Scientist: A tryptophan stands out on one helix of this site, on the bacterial NAD(+)--rifampin ADP-ribosyltransferase. The binder is an 83-residue minibinder.

Target: MHSEGTRCENDPVTETSRLDDGPFFHGTRAALGAGDHLVAGHPSNYRSEVLMNHVYFTALRDGAGLAAELAVLLGPEGAEPHVYRVEPTGDFEDDPNVTDKKFPGNPTRSFRTRAPMVVVEEIHDWTRLTPEALEEWRVRLDALRVSNAEIIN

Starting binder: QILELNVNLKDPKQKQLLIDVLELMLKLAKEMEEESGGAKEVVQSLQRIIKYVREEADKDEEGEVKYLYFAIAGDVAIRIILN

The predicted pose of the binder on its target:
């Protein structure tokens, strides 16, 4: 009588896998402090009846920088852009960037969550756009907005 | 906040304006790739999107609506609808 002593090497990965390991960043015109929470459900800055169902973040530092610069560009005058390192407190998913069927993947490593995010620290060494680049963005975005822009609640 | 921008790809001015914005994004992505790496997929994706907008979107005009989101890791999202 023969026994087969075979060691199984199909052990599951024991660590908790996240969709992305980070670190994660959030770009905003809001001045925040360490320990603050970013939560979904904010009224829109432009329309109080429009609520955001998610909070957004990216693993690309300068992607969050661009988001912060654009938030300032499209918002009230006098604001400054900020980039924060953040940590989601719950599950998160890819942010839909482009039509998934033609451009699959998440090349910007952009994510969204319905759970709060904790602000860990402000990042200061992200790449700012030059004044010339900001003006170029303003001109082109304004031209697109004038052509066929609609504002959604 | 979501700001929707409707881009009529049959209008050469609007098409070029979209391409100009995408080229600015590509320039930034290339700088990120040069400095730190990790943006290679962004560069490749933007090149494919720009090529599609330049060459193929006119051919898809029959009833197909496309969305581009700027990946916004912040308070504001911009959705671009390709018509």
């Amino acid at each position: 009588m023969h026994s087969e002593g075979t060691r199984c090497e199909n052990d599951p990965v024991t660590e908790t896998s996240r969709l992305d390991d980070g670190p994660f960043f959030h770009g905003t015109r809001a001045a925040l402090g360490a320990g603050d929470h970013l939560v979904a459900g904010h009224p829109s800055n432009y329309r109080s009846e429009v609520l955001m169902n998610h909070v957004y973040f990216t693993a690309l530092r300068d992607g969050a920088g661009l988001a912060a610069e654009l938030a300032v560009l499209l918002g009230p005058e006098g604001a400054e852009p900020h980039v924060y390192r953040v940590e989601p407190t719950g599950d998160f998913e890819d942010d839909p960037n482009v039509t998934d069927k033609k451009f699959p993947g998440n090349p910007t490593r952009s994510f969204r969550t319905r759970a709060p995010m904790v602000v860990v620290e402000e990042i200061h060494d992200w790449t700012r756009l030059t004044p010339e680049a900001l003006e170029e963005w303003r001109v082109r975005l304004d031209a697109l907005r004038v052509s066929n822009a609609e504002i959604i609640n | 906040q979501i700001l929707e921008l409707n881009v009529n790809l049959k209008d050469p001015k609007q098409k070029q304006l979209l391409i100009d914005v995408l080229e600015l994004m590509l320039k930034l992505a290339k700088e990120m790739e040069e400095e730190s790496g990790g943006a290679k997929e962004v560069v490749q994706s933007l090149q494919r999107i720009i090529k599609y907008v330049r060459e193929e979107a006119d051919k898809d005009e029959e009833g197909e609506v496309k969305y581009l989101y700027f990946a916004i890791a912040g308070d504001v999202a911009i959705r671009i609808i390709l018509n």

Colleague: That tryptophan is the target's W137. Every structure and binding outcome we discuss comes from a prediction model, and none is measured.

Scientist: What happens with the binder mutations E4D+L24V+Y52G?

Colleague: E4, on the first strand, pairs its backbone with target E150 and touches I152. Helical L24 meets target E136 and W137, and Y52 meets target K102 and F103. Predicted affinity is lower, with no reliable pose. Smaller side chains may leave both patches uncovered, but no single mutation can be blamed.

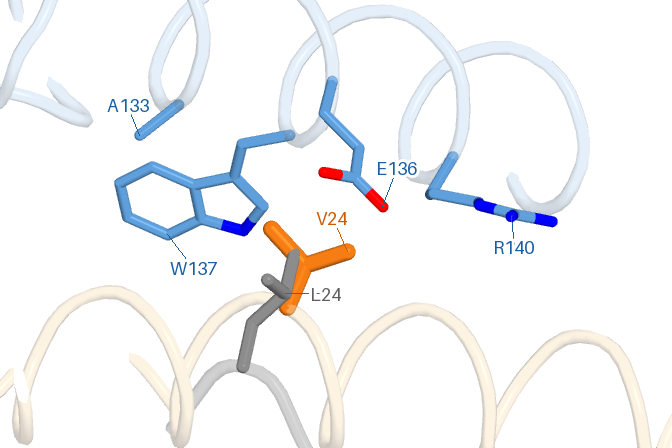
L24V beside target E136, W137 and R140, with the old side chain gray, the new one orange and the target blue. Here and below, any dashes link polar atoms that lie close in one sampled model; the text follows the consensus of the predictions, so the two can differ.

Scientist: And D20Y?

Colleague: D20, on the first helix, rests against target R140. The mutation is expected to reduce affinity sharply. The binder's placement becomes uncertain; losing a negative charge beside arginine is a plausible cause.

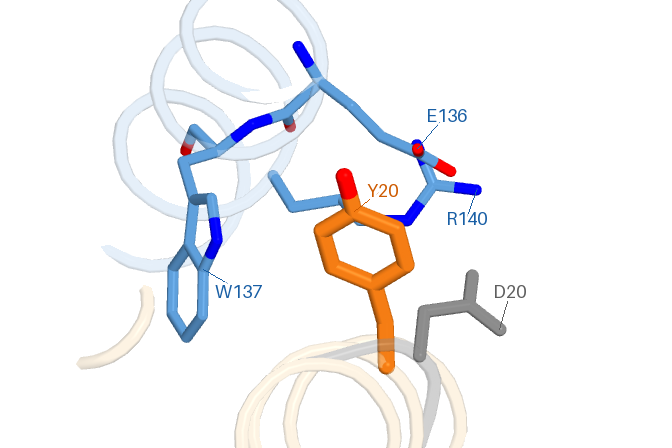
D20Y laid onto the earlier pose, near target W137 and R140.

Scientist: What about Q1K?

Colleague: Q1 begins the first strand and has no lasting target contact. Lysine is expected to hurt. No dependable pose emerges, and the contacts don't explain why.

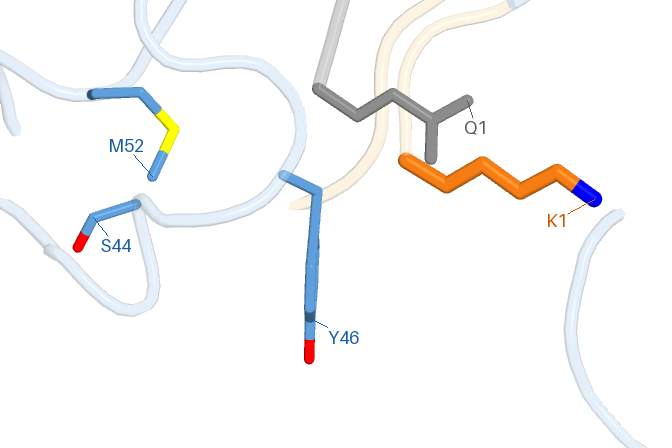
Q1K with target S44, Y46 and M52.

Scientist: How does V76I fare?

Colleague: V76, on the third strand, touches target A71. Predicted affinity is far lower. The docking is unresolved, so I can only suggest that a larger beta-branched side chain fits poorly here.

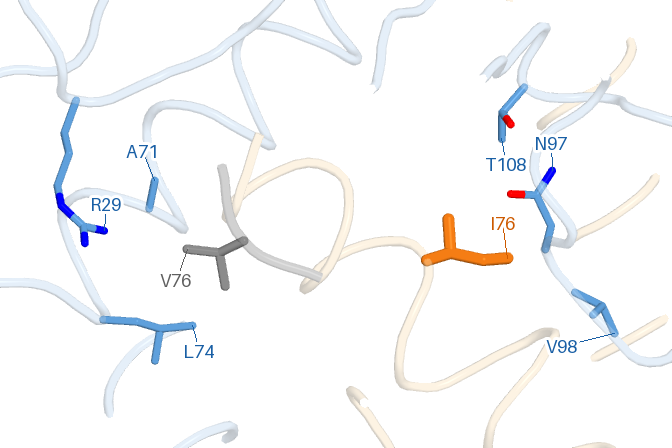
V76I laid onto the earlier pose, near target A71 and L74.

Scientist: And L68Y?

Colleague: L68, on the second strand, lies against target V98. Predicted affinity is about the same, so the start remains the running best. Tyrosine reaches target F103 instead, while contacts with target R145 and L74 disappear elsewhere, perhaps an even trade.

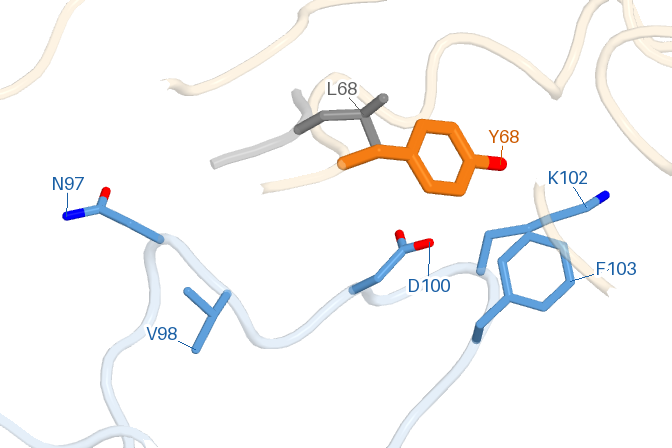
L68Y with target V98 and F103.

Scientist: What does I72F+A73G do?

Colleague: In this binder loop, I72 only grazes target Y56, A67 and D95. A73 hydrogen-bonds through its backbone to target H26 and G27, and touches F57 and A64. The modelled interface improves greatly, making this candidate the running best. F72 settles against target L66, A67 and L70, while G73 keeps the G27 bond. The ring probably covers that hydrophobic patch while glycine gives the loop room, though their contributions aren't separated.

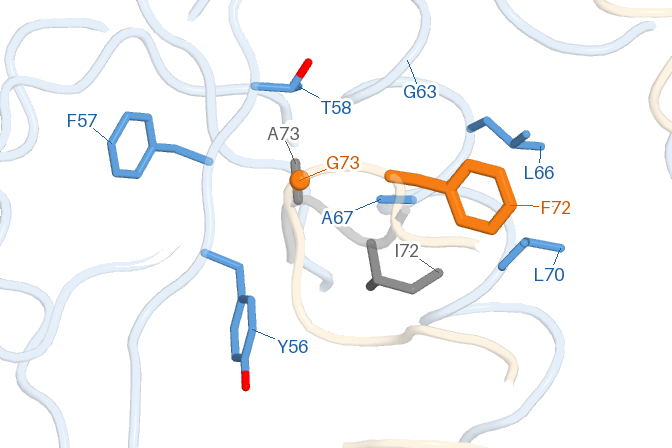
I72F+A73G with target F57, L66, A67 and L70.

Scientist: On that background, L28Q?

Colleague: L28, on the first helix, now contacts target L129 and W137. Glutamine is expected to enhance affinity, and it is carried forward. It keeps only the W137 contact. A polar side chain may suit a partly exposed spot, but the contacts offer no clear explanation.

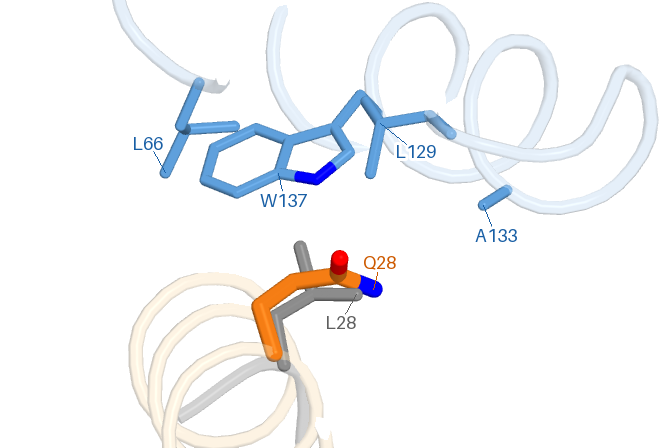
L28Q with target L129 and W137.

Scientist: What about I2Q+Y69I+V76L?

Colleague: All are strand positions. I2 skims target I152 and N153, Y69 hydrogen-bonds to target D95 and N97, and V76 touches target A71. Predicted binding is essentially unchanged, and the running best stays. Q2 gains a backbone bond with target I152, and L76 spreads across target L70, A71 and L74, while I69 loses D95. Gains and losses may cancel.

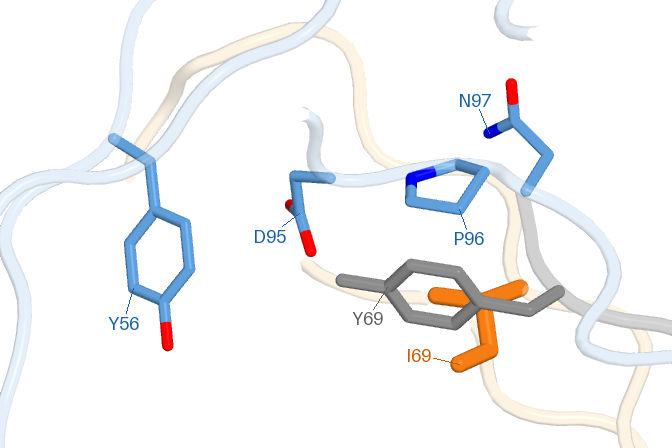
Y69I with target D95, P96 and N97.

Scientist: And I49R+G73E?

Colleague: I49, on the second helix, sits against target V98 and F103, while G73 bonds to target G27. The pair is predicted to impair binding. R49 forms a salt bridge with target D100, but E73 loses the G27 bond and lodges against target F57, T58 and S110, near D95. Repulsion between those acids could outweigh the bridge.

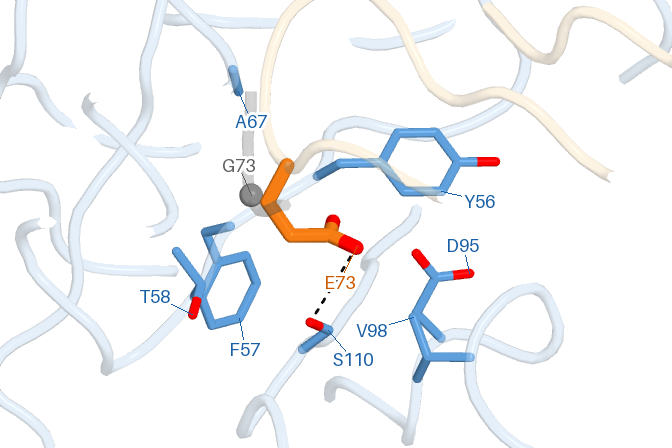
G73E with target F57, T58, D95 and S110.

Scientist: How about L3M+E56D+D75L?

Colleague: Strand residue L3 touches target R145, and helical E56 brushes target K102. Loop residue D75 hydrogen-bonds to target H26, G27 and T28. The modelled interface deteriorates. M3 finds target L74, L141 and I151, but D56 has no stable partner and L75 loses those hydrogen bonds. I suspect the missing polar anchor.

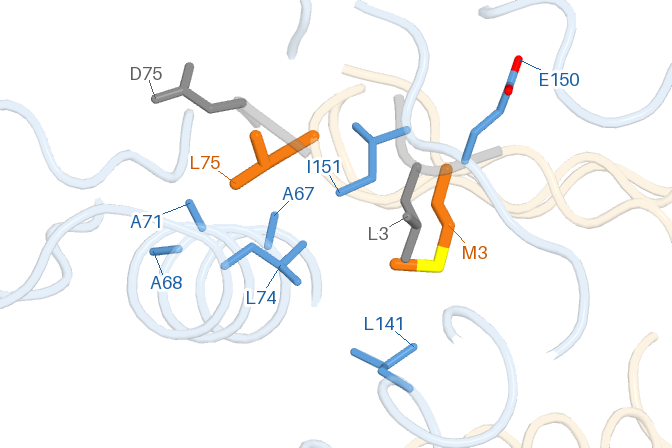
L3M+D75L with target A67, L74, L141 and I151.

Scientist: What happens with G73T+D75S?

Colleague: G73 and D75 both bond to the backbone of target G27, and D75 also holds its neighbours. This candidate is expected to hurt. T73 bonds to the backbone of target F57 and T58 instead, and S75 scarcely reaches target A71. The new bonds apparently can't replace the old ones.

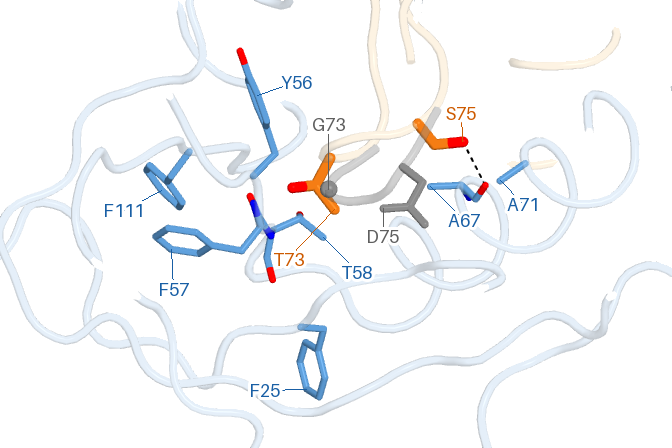
G73T+D75S with target F57, T58 and A71.

Scientist: And D20K+I49A?

Colleague: D20 adjoins target R140, and I49 covers target V98 and F103. Predicted affinity is lower. K20 still meets R140, now positive against positive, while A49 retains only F103. Either repulsion or thinner packing could be responsible.

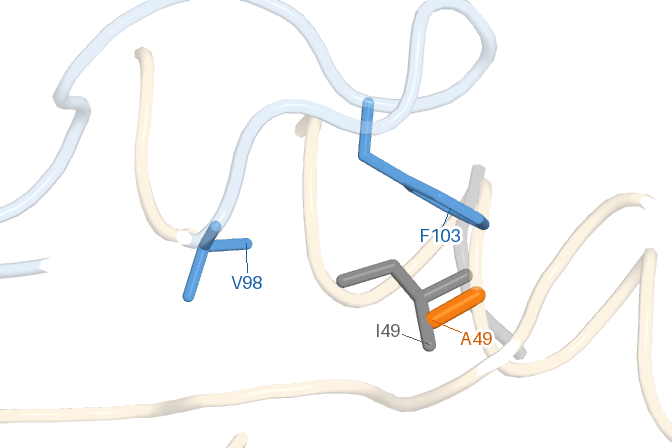
I49A with target V98 and F103.

Scientist: What does G74W do?

Colleague: Loop residue G74 lightly brushes target H26, G27, Y56 and A67. Tryptophan is expected to reduce affinity. It makes the same faint contacts, and some packing elsewhere is lost, so its bulk may shift the binder without adding grip.

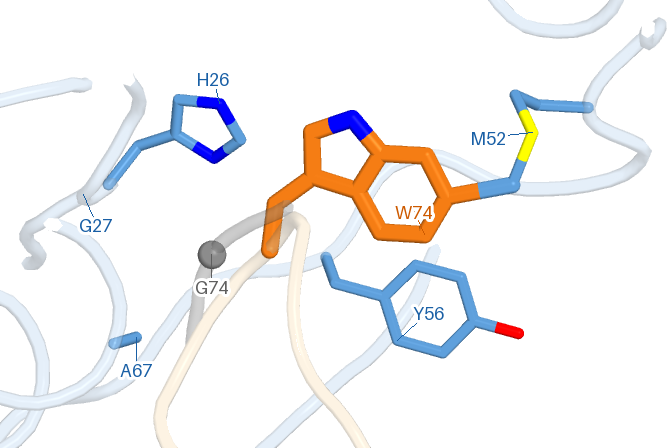
G74W with target H26, G27, Y56 and A67.

Scientist: How about E4A+Y69T+D75L?

Colleague: E4 touches target I152, Y69 bonds to target D95 and N97, and D75 holds target H26 through T28. Together the mutations are predicted to impair binding. A4 gains a backbone bond with target E150, but T69 merely rests on N97, and L75 again forms no hydrogen bonds. Those lost polar contacts are the likely cost.

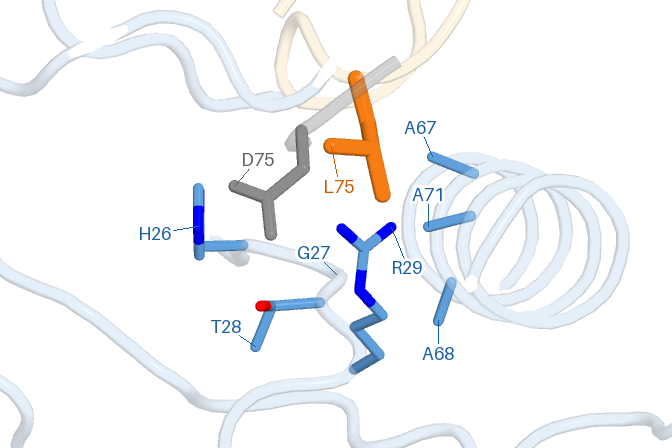
D75L with target H26, G27 and T28.

Scientist: And V21L+E31K+Y52W?

Colleague: All sit on helices. V21 touches target R140 and L144, E31 has no steady partner, and Y52 lies against target K102 and F103. The combination is expected to help and becomes the running best. L21 reaches target W137, L141 and L144, K31 just grazes target T130, and W52 keeps tyrosine's partners. Fuller hydrophobic packing is a reasonable explanation, though no mutation is isolated.

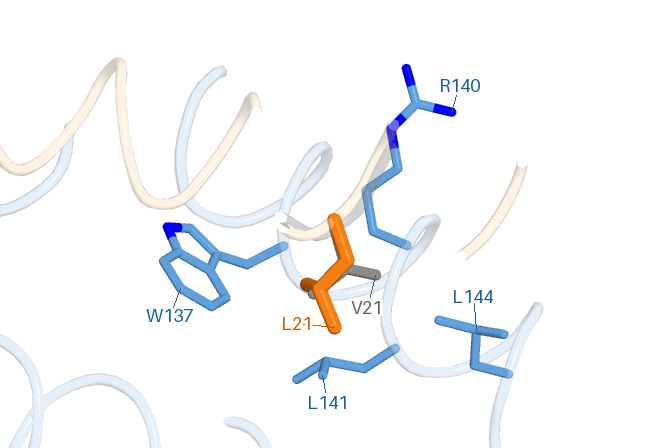
V21L with target W137, R140, L141 and L144.

Scientist: What about N6F?

Colleague: N6, on the first strand, has no persistent target contact in the running best. Predicted affinity hardly moves, so the mutation isn't kept. F6 leans on target N148, a polar partner that probably offers the ring little.

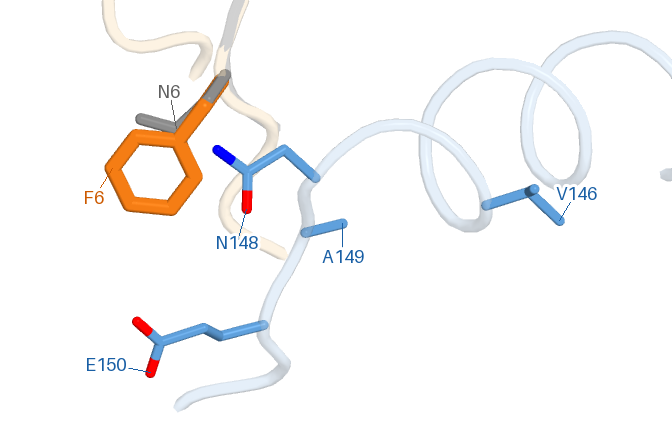
N6F with target V146, N148 and E150.

Scientist: Which candidate is best overall?

Colleague: The one carrying V21L+L28Q+E31K+Y52W+I72F+A73G. Its predicted binding is far better than the start's, and its interface is modelled with confidence.

Final binder: QILELNVNLKDPKQKQLLIDLLELMLKQAKKMEEESGGAKEVVQSLQRIIKWVREEADKDEEGEVKYLYFAFGGDVAIRIILN

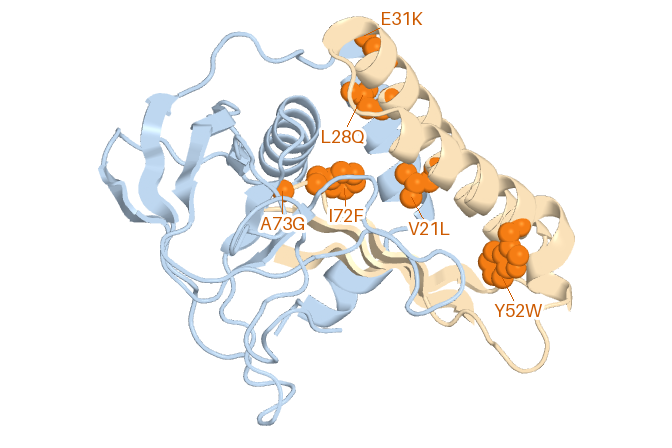
The final complex, with the target pale blue, the binder pale orange and side chains that differ from the start as orange spheres.

Scientist: So what does this target want from a binder?

Colleague: The predictions favor a loop with a large hydrophobic side chain, F72, against target L66, A67 and L70, followed by glycines at 73 and 74. They favor hydrogen-bonding side chains nearby: D75 for target H26 and T28, and Y69 for target D95. On the helices, they favor hydrophobic L21 and L24 around target W137, polar Q28, and acidic D20, which ends up in a salt bridge with target R140. Bulky I49 and an aromatic residue at 52 cover target F103.

They disfavor bulk at binder positions 73 and 74, replacing the aspartates at 20 or 75, and shrinking 24, 49 or 52, although most of that evidence comes from combined mutations. At binder position 76, they favor valine over isoleucine, with leucine tolerated in one combination on a different background.